Substitutions in an antibody Fv against a DUF6504 protein

The target, a DUF6504 domain-containing protein from Nocardiopsaceae, or possibly one domain of it: MYGAPVTVRAHEGRPERFVWEGRAYTVHRIFDQWASVRSDHAPVRGGTVPKRWFWRVEAGAEGDRGVYELTHDLPSGQWTLVKV

The starting Fv, heavy and light variable domains: VH: QVQLVQSGAEVKKPGASVKVSCKASGYTFTNYNIHWVRQAPGQGLEWMGTILVTYGLTNYAQKFQGRVSMTRDTSTSTVYMELSSLRYEDTAVYYCARNDRERRRRRSTRSAGSLDYWGQGTLVTVSS VL: QSVLTQPASVSGSPGQSITISCTGTSSDVDYLEFVSWYQQHPGKAPKLMIYEASKRPSGVSSRFSGSKSGNTASLTISGLQAEDEADYYCFSSVDITNKVFGGGTKLTVL

Computed backbone of the complex, before any changes:
């Protein structure tokens, strides 16, 4: 797994809030979104490949703000975080 | 060799629509997002929107919301940009450009936020 | 509207170094970490010169370099040559529906 595990609240798939290291972060804006195929997963029969979403966001907790990359692994439902 | 080849110049009347194509080759088409950027004569570059080619999702600049439609055809590796209700100020060269992707070791494929390959441009002239 | 401000023009003589600035006007987080720079000769498509503020694509001369400090990104061209005469644009994302080019800088080589 790449990045730290996080709990994310999303609306229609878009991250809105996350909890990281005991602090609640609000996503203030989304800079970019993209997708990739996970190389460590076997393809689903019929040629469909599991998908992963990437998000680059501005988020803050208690007045602080920073740039974060959130990854949503759709097969597992897990979210991970990297601070940029 | 990465290439983006666009359809030819168009002359349109006000109120009409135009659909510009951009055929990609030399790379895995569905791995990269495509942006559309225009440039009016003598003016700077203006971002219009992005299509996330993998799934066909789009994000449009607010200025063009409601008038622009971006689509793709994965069987022909082609993206399309359609601009409707044309005005004289829509006269411009329209470019497609590929969103670069930083390729890291086997774990990281992230957007670099840059436009690494551009089509040759398509002049759209709106005149009566 | 554009949130990236560039000088309208800069000039230099062959062999000199010049710097083109690109300044954000927002109180936002420094998103210029992903700024990119484009060169455009008349009648041609733009060409990527610098990405992620300071990285140079393969095939771009080492005379081109990029940096950032605070809300300002900079493109520096050393050993200025006649073929460097072009328009230069910075580009960055304000958000997913608002990506912005600077107004452009015309570089003249005297």
């Amino acid at each position: 797994m790449y990045g730290a595990p996080v709990t994310v609240r999303a609306h229609e798939g878009r991250p809105e809030r996350f909890v990281w290291e005991g602090r609640a972060y609000t996503v203030h804006r989304i800079f970019d979104q993209w997708a990739s195929v996970r190389s460590d997963h076997a393809p689903v029969r019929g040629g469909t490949v599991p998908k992963r979403w990437f998000w680059r966001v501005e988020a803050g907790a208690e007045g602080d703000r920073g740039v974060y990359e959130l990854t949503h692994d759709l097969p597992s439902g897990q979210w991970t975080l990297v601070k940029v | 060799q990465v290439q983006l080849v666009q359809s030819g110049a168009e002359v349109k009347k006000p109120g009409a629509s135009v659909k510009v194509s951009c055929k990609a080759s030399g790379y895995t088409f569905t791995n990269y997002n495509i942006h559309w950027v225009r440039q009016a004569p003598g003016q700077g570059l203006e971002w219009m929107g992005t299509i996330l080619v993998t799934y066909g999702l789009t994000n449009y600049a607010q200025k063009f919301q409601g008038r622009v439609s971006m689509t793709r055809d994965t069987s022909t590796s082609t993206v399309y940009m359609e601009l409707s209700s044309l005005r004289y100020e829509d006269t411009a060269v329209y470019y497609c450009a590929r969103n670069d992707r930083e390729r890291r070791r086997r774990r990281s494929t992230r957007s670099a936020g840059s436009l690494d390959y551009w089509g040759q441009g398509t002049l759209v002239t709106v005149s009566s | 509207q554009s949130v990236l401000t560039q000088p309208a023009s800069v000039s230099g003589s062959p062999g000199q170094s010049i710097t083109i600035s690109c300044t954000g006007t927002s109180s936002d987080v420094d998103y210029l970490e992903f700024v990119s720079w484009y060169q455009q000769h008349p009648g041609k498509a733009p060409k990527l010169m610098i990405y992620e503020a300071s990285k140079r694509p393969s095939g771009v001369s080492s005379r081109f370099s990029g940096s950032k400090s605070g809300n300002t990104a900079s493109l520096t061209i050393s050993g200025l040559q006649a073929e460097d005469e072009a328009d230069y644009y910075c580009f960055s994302s304000v958000d997913i529906t608002n990506k912005v080019f600077g107004g452009g800088t015309k570089l003249t080589v005297l």

The site is a surface of beta strands, centered on target Arg29 to Ser36 and extending to Lys51, Trp53, Arg56 and Glu69. Light-chain CDR-L3 lies along target Arg29 to Asp32, heavy-chain CDR-H2 covers Gln33, Ala35, Lys51 and Trp53, and CDR-H3 reaches Trp34, Ser36, Arg56 and Glu69. Numbering is sequential along each chain. Every structure and outcome here is a computed prediction, untested at the bench. Each mutant is made from, and compared with, the incumbent, the best design up to that point.

1. Heavy-chain Arg105Lys scores level with the starting design. Neither basic side chain holds a contact with the target from this CDR-H3 position. Elsewhere, heavy-chain Thr109 loses its backbone hydrogen bond to target Trp34 and light-chain Val29 leaves Glu58, at no apparent cost. The starting design remains the incumbent.

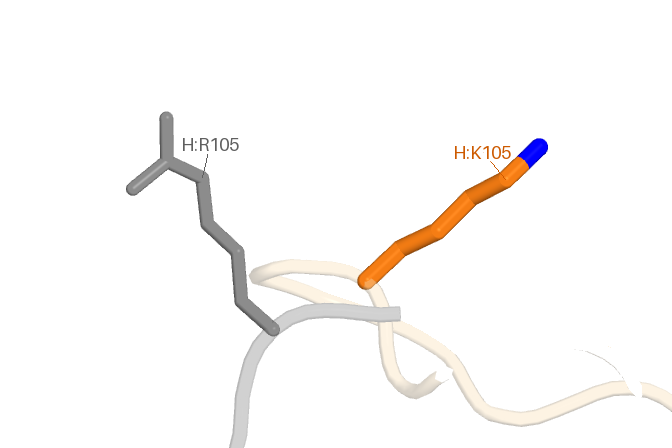
Heavy-chain Arg105Lys, with the old binder overlaid on the new pose and no target residue near enough to draw; in the close-ups, old side chains are gray, new ones orange and target residues blue. Here and below, any dashes link polar atoms that lie close in one sampled model; the description keeps to bonds found in a majority of the models.

2. Heavy-chain Thr54Leu is superior by the score. The threonine in CDR-H2 only grazes target Ala35, whereas leucine lies against Ala35, Ser36 and Lys51, probably because its longer nonpolar side chain spans a gap. The pose shifts: heavy-chain Asn31 now contacts target Ser36 and hydrogen-bonds to the Val37 backbone, and heavy-chain Leu52 reaches Trp34, while the Thr109 bond to Trp34 goes. This mutant becomes the incumbent.

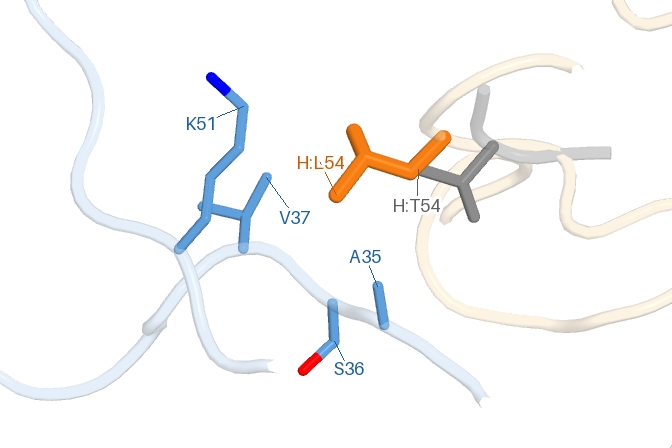
Heavy-chain Thr54Leu with target Ala35, Ser36, Val37 and Lys51.

3. With heavy-chain Leu54Gln + Ser108Val and light-chain Asp30Tyr, predicted binding is weaker. The Fv adopts a different pose, and Gln54 gives up the leucine's three partners to hydrogen-bond with target Thr48. Ser108 rests on target Tyr2, but Val108 only skims Val37, and light-chain position 30 has no lasting contact either way. Lost leucine packing is a plausible cause, though the three substitutions cannot be separated.

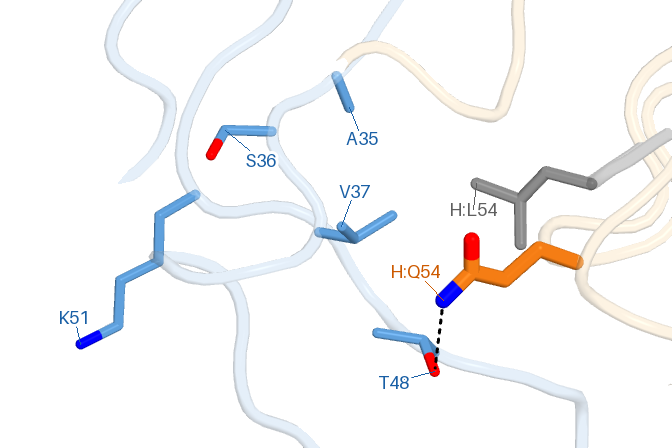
Heavy-chain Leu54Gln with target Ala35, Ser36, Val37, Thr48 and Lys51.

4. Heavy-chain Tyr55Asp is far less likely to bind, by the model. In the incumbent, the tyrosine sits against target Ala35, Lys51 and Trp53 and hydrogen-bonds to Trp53. The mutant cannot be placed with confidence, so there are no new contacts to read. Presumably a short carboxylate is a poor substitute for a ring on this largely nonpolar patch, even with a lysine nearby.

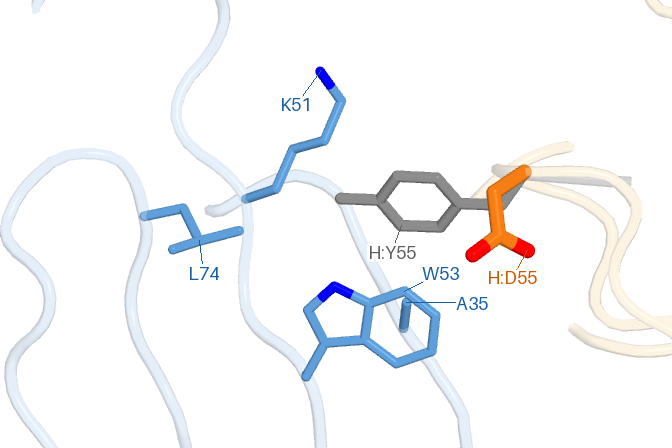
Heavy-chain Tyr55Asp, overlaid on the earlier design's pose, with target Ala35, Lys51, Trp53 and Leu74.

5. Heavy-chain Asn59Thr and light-chain Asp28Trp + Ile96Met leave the score about where it was. Trp28 forfeits the aspartate's salt bridge to target Arg29, and position 59 stays marginal. Met96 keeps the backbone-to-backbone hydrogen bond and packing with target Ile30, trading Asp32 for Gln33. New hydrogen bonds, from light-chain Tyr31 to Arg29 and from the heavy-chain Ala112 backbone to Arg56, may offset the lost bridge. The incumbent stays.

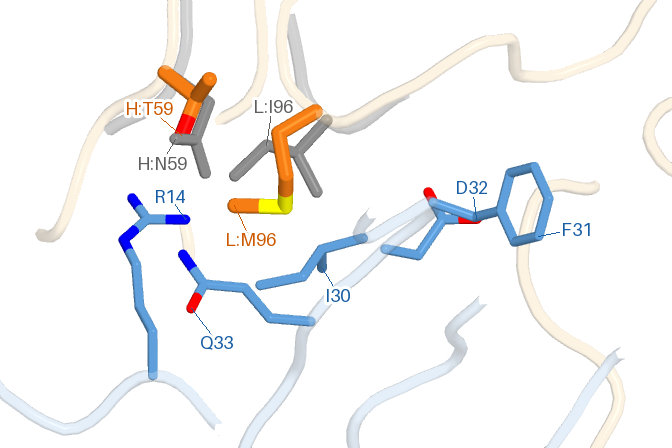
Light-chain Ile96Met and heavy-chain Asn59Thr with target Arg14, Ile30, Phe31, Asp32 and Gln33.

6. Light-chain Val29Tyr is computed to be unfavorable. In the incumbent this CDR-L1 valine has no persistent target contact, and the tyrosine finds none. Light-chain Asp95 settles against target Arg29 while heavy-chain Asn31 slips off Ser36, but these indirect changes do not clearly explain the drop.

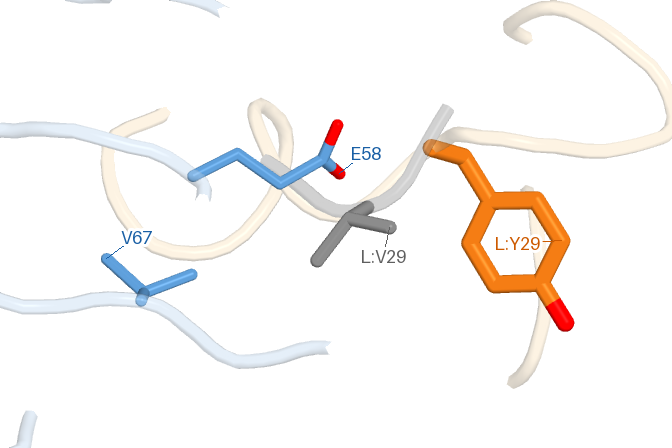
Light-chain Val29Tyr with target Glu58 and Val67.

7. Heavy-chain Arg101Tyr + Ser108Gly with light-chain Val94Ile scores below the incumbent. Tyr101 loses the arginine's slight touch on target Trp34, and Ile94 loses the valine's backbone hydrogen bond to Arg29. Gly108 leaves target Tyr2 and bonds through its backbone to Arg56 and Glu69. The shifted pose adds hydrogen bonds to target Arg14 and Asp32, but detaches heavy-chain Asn31 from Ser36 and Val37 and breaks the bond from heavy-chain Asn33 to the Gln33 backbone. The new bonds apparently do not repay the old, and no one substitution can be blamed.

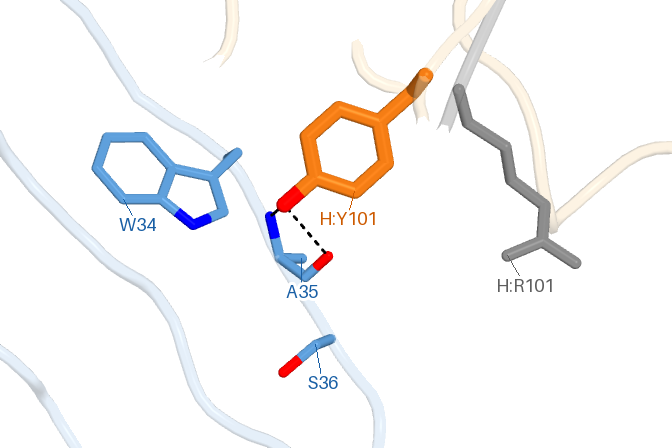
Heavy-chain Arg101Tyr, with the old binder overlaid on the new pose, beside target Trp34, Ala35 and Ser36.

8. Heavy-chain Tyr55Phe + Leu57Asp with light-chain Ile96Val is inferior by the score. Phe55 keeps the ring packing but lacks the hydrogen bond to target Trp53, and Val96 preserves the isoleucine's contacts. Asp57 scarcely reaches Trp53, on which the leucine rests. Swapping a nonpolar neighbor of the indole for a charge is a reasonable suspect, but it is not tested alone. Among other changes, heavy-chain Arg110 comes close to the similarly charged target Arg56.

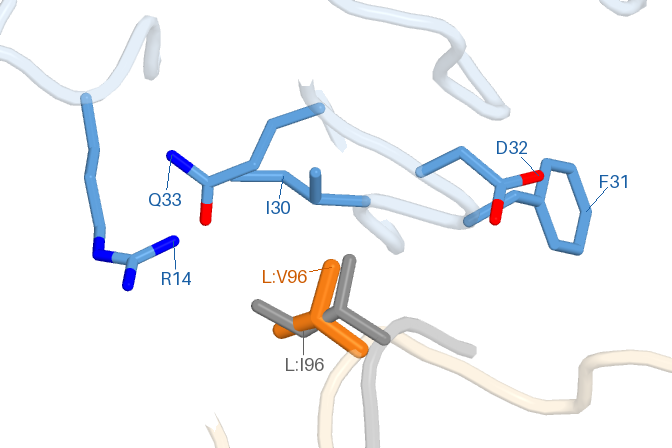
Light-chain Ile96Val with target Arg14, Ile30, Phe31, Asp32 and Gln33.

9. For light-chain Asp95Ile, predicted binding is much weaker. No reliable pose emerges, yet the aspartate only brushes target Ile30 and Phe31, so its contacts do not account for the loss. It sits between light-chain Val94 and Ile96, which both hydrogen-bond to the target through their backbones, and it may help hold CDR-L3 in the shape they need.

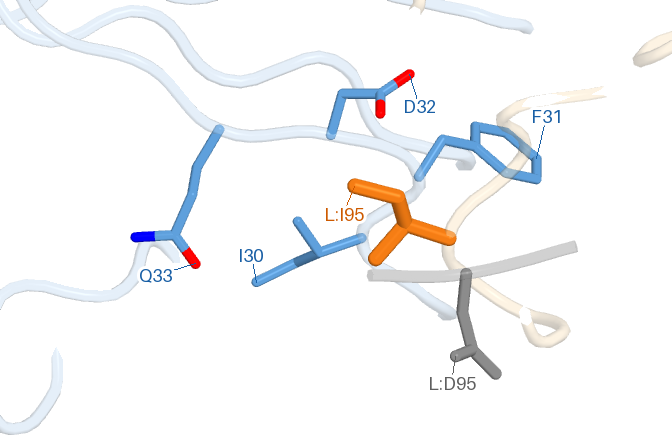
Light-chain Asp95Ile, overlaid on the earlier design's pose, with target Ile30, Phe31, Asp32 and Gln33.

10. Light-chain Val94Trp is less likely to bind, by the model. The backbone hydrogen bond to target Arg29 disappears, the indole makes only glancing contact with Arg29 and Phe31, and the Fv docks differently. Isoleucine loses the same bond in mutant 7, which suggests that side chains larger than valine disturb the loop's approach to the strand.

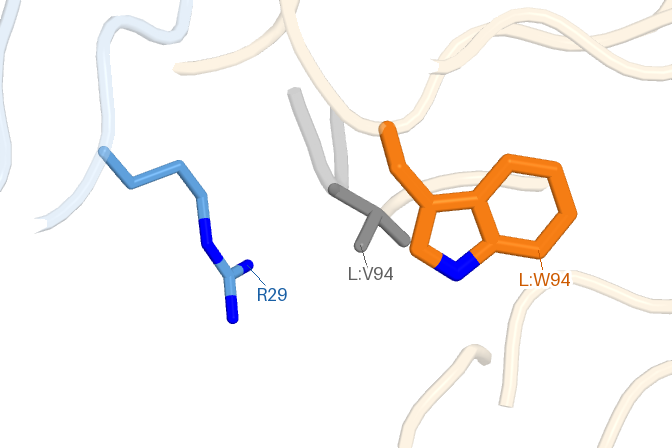
Light-chain Val94Trp with target Arg29.

11. Heavy-chain Ala112Val is computed to be roughly neutral. Both side chains lie at the edge of contact with target Arg56, so the extra methyl groups find little to do. Heavy-chain Leu54 gains target Val37, while Asn31 loses its hold on Ser36 and Val37. The substitution is not kept.

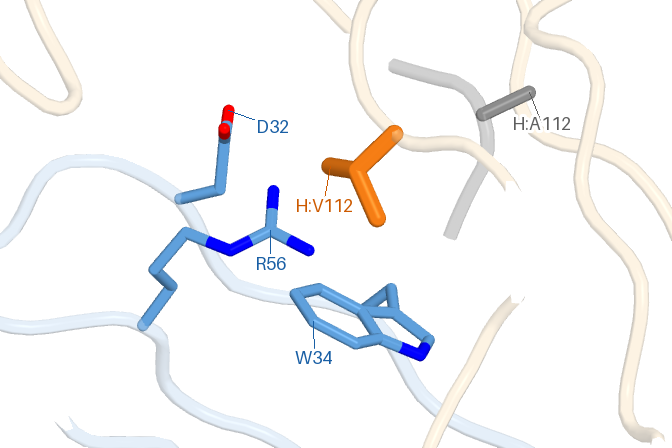
Heavy-chain Ala112Val, with the old binder overlaid on the new pose, beside target Asp32, Trp34 and Arg56.

12. Heavy-chain Tyr55Val scores below the incumbent. Valine meets target Pro50 in place of Ala35, Lys51 and Trp53. As the pose shifts, heavy-chain Asn31 and Asn33 lose their hydrogen bonds to the target backbone, and Arg110 moves against target Trp34, near the positive Arg56. Taken with the aspartate mutant, this implies that position 55 needs the reach and flat face of a ring as well as nonpolar character.

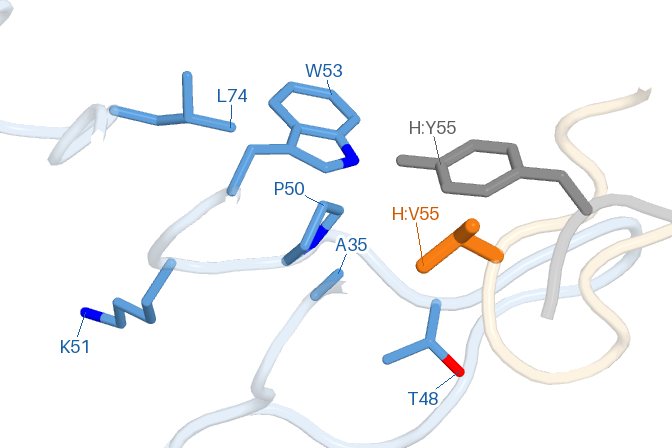
Heavy-chain Tyr55Val with target Ala35, Thr48, Pro50, Lys51, Trp53 and Leu74.

13. Heavy-chain Leu52Ile strengthens predicted binding. Isoleucine keeps the packing on target Gln33 and Trp53 and drops that on Trp34, so no added contact explains the gain. Its shape may simply fit better here while staying just as nonpolar. The mutant is the new incumbent, carrying Ile52 and Leu54.

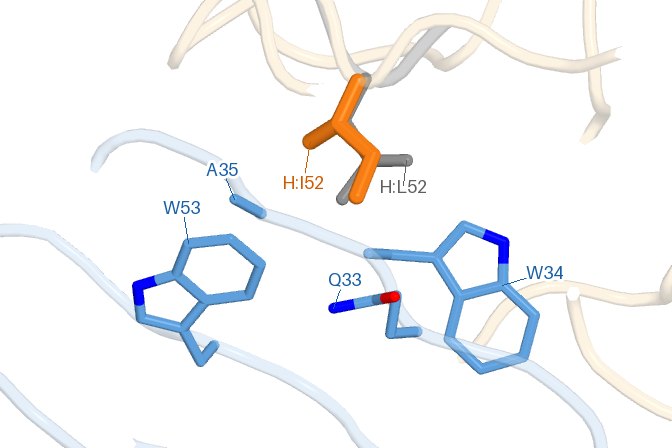
Heavy-chain Leu52Ile with target Gln33, Trp34, Ala35 and Trp53.

14. Heavy-chain Ile52Thr is far inferior by the score. Threonine still touches target Trp53 but no longer Gln33, and heavy-chain Tyr55 loses its hydrogen bond to Trp53. Both residues branch at the beta carbon, so branching alone is not enough; the position seems to need the nonpolar bulk that leucine and isoleucine share.

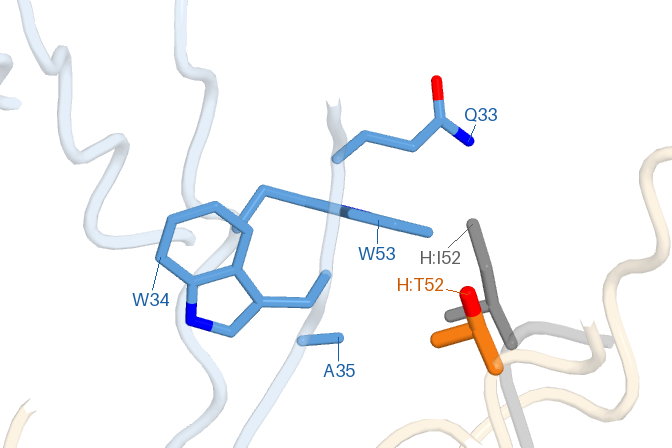
Heavy-chain Ile52Thr with target Gln33, Trp34, Ala35 and Trp53.

15. Heavy-chain Tyr55Phe + Asn99Gln + Ser114Ala is computed to be favorable. Phe55 gives up the hydrogen bond to target Trp53 but retains the ring packing and adds Leu74. Gln99, one methylene longer than the asparagine, hydrogen-bonds to target Asp32 where there was no stable contact. Position 114 stays clear of the target, and light-chain Ile96 picks up Gln33. Credit cannot be divided, but the tyrosine hydroxyl looks dispensable in this setting, which adds to the suspicion on Asp57 in mutant 8. All three substitutions join the incumbent.

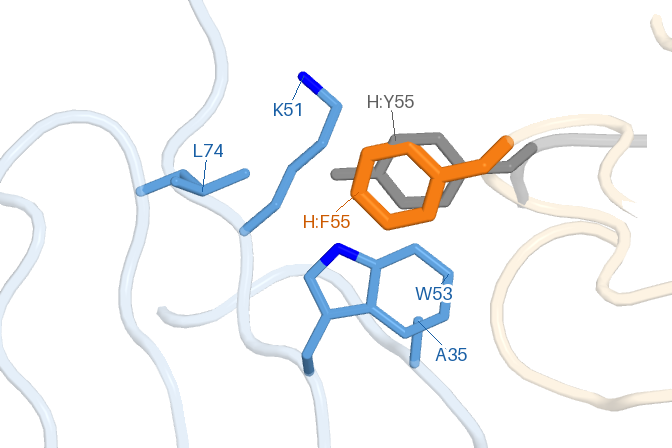
Heavy-chain Tyr55Phe with target Ala35, Lys51, Trp53 and Leu74.

16. Heavy-chain Leu54Tyr + Ser111Tyr + Gly113Trp scores far below the incumbent. Tyr111 looks well engaged, lying against target Asp32, Trp34 and Arg56 and hydrogen-bonding to Asp32 and Glu69, although the serine's backbone bond to Arg56 is gone. Tyr54 abandons the leucine's patch for Pro50, and Trp113 only grazes Asp32. In the shifted pose, heavy-chain Arg104 gains a salt bridge to Glu69, but Asn31 and Asn33 lose their bonds to the target backbone. Three large rings together probably push the Fv off its seat.

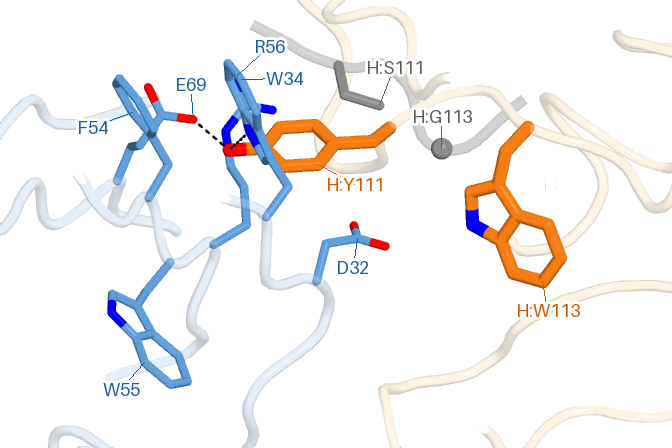
Heavy-chain Ser111Tyr + Gly113Trp with target Asp32, Trp34, Phe54, Trp55, Arg56 and Glu69.

17. Light-chain Tyr31Ser makes no appreciable difference to predicted binding. Serine rests against target Phe31 as the tyrosine does, so this CDR-L1 contact does not appear to require an aromatic ring. The incumbent is retained.

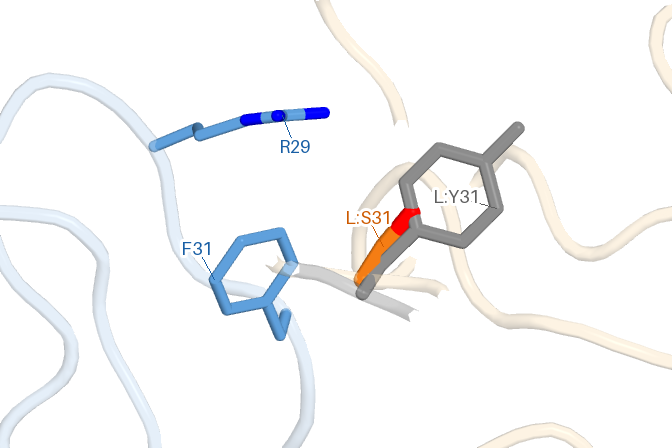
Light-chain Tyr31Ser with target Arg29 and Phe31.

The best design overall is mutant 15, which carries heavy-chain Leu52Ile + Thr54Leu + Tyr55Phe + Asn99Gln + Ser114Ala and the original light chain. It scores far above the start, and its interface is modelled with confidence.

Its sequence: VH: QVQLVQSGAEVKKPGASVKVSCKASGYTFTNYNIHWVRQAPGQGLEWMGTIIVLFGLTNYAQKFQGRVSMTRDTSTSTVYMELSSLRYEDTAVYYCARQDRERRRRRSTRSAGALDYWGQGTLVTVSS VL: QSVLTQPASVSGSPGQSITISCTGTSSDVDYLEFVSWYQQHPGKAPKLMIYEASKRPSGVSSRFSGSKSGNTASLTISGLQAEDEADYYCFSSVDITNKVFGGGTKLTVL

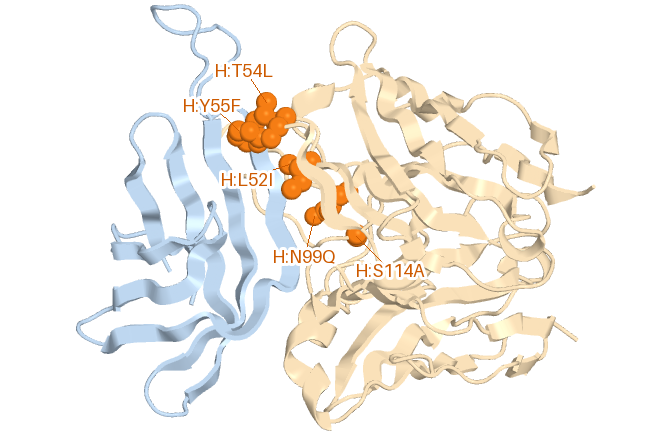
The whole final complex, target in pale blue and binder in pale orange, with side chains that differ from the start as orange spheres.

For this target, the predictions favor a nonpolar CDR-H2 fitted to the surface around target Ala35, Lys51 and Trp53. On the heavy chain, that means isoleucine at 52, leucine at 54 and an aromatic ring at 55, probably with leucine kept at 57. Polar contacts surround this patch: heavy-chain Asn31 and Asn33 bond to the target backbone, Gln99 reaches Asp32, Ser111 bonds through its backbone to Arg56, and Arg110 pairs with Glu69.

On the light chain, the predictions favor preserving CDR-L3 along target Arg29 to Asp32, with Ser93 and Lys99 bonding to the Phe31 backbone, Lys99 pairing with Asp32, valine at 94, aspartate at 95 and an aliphatic residue at 96. Light-chain 31 and heavy-chain 105 and 112 tolerate the substitutions tried. The model disfavors small or charged replacements in the CDR-H2 patch, added bulk at light-chain 29 or 94, isoleucine at light-chain 95, and new contacts that come at the price of displacing the existing backbone hydrogen bonds.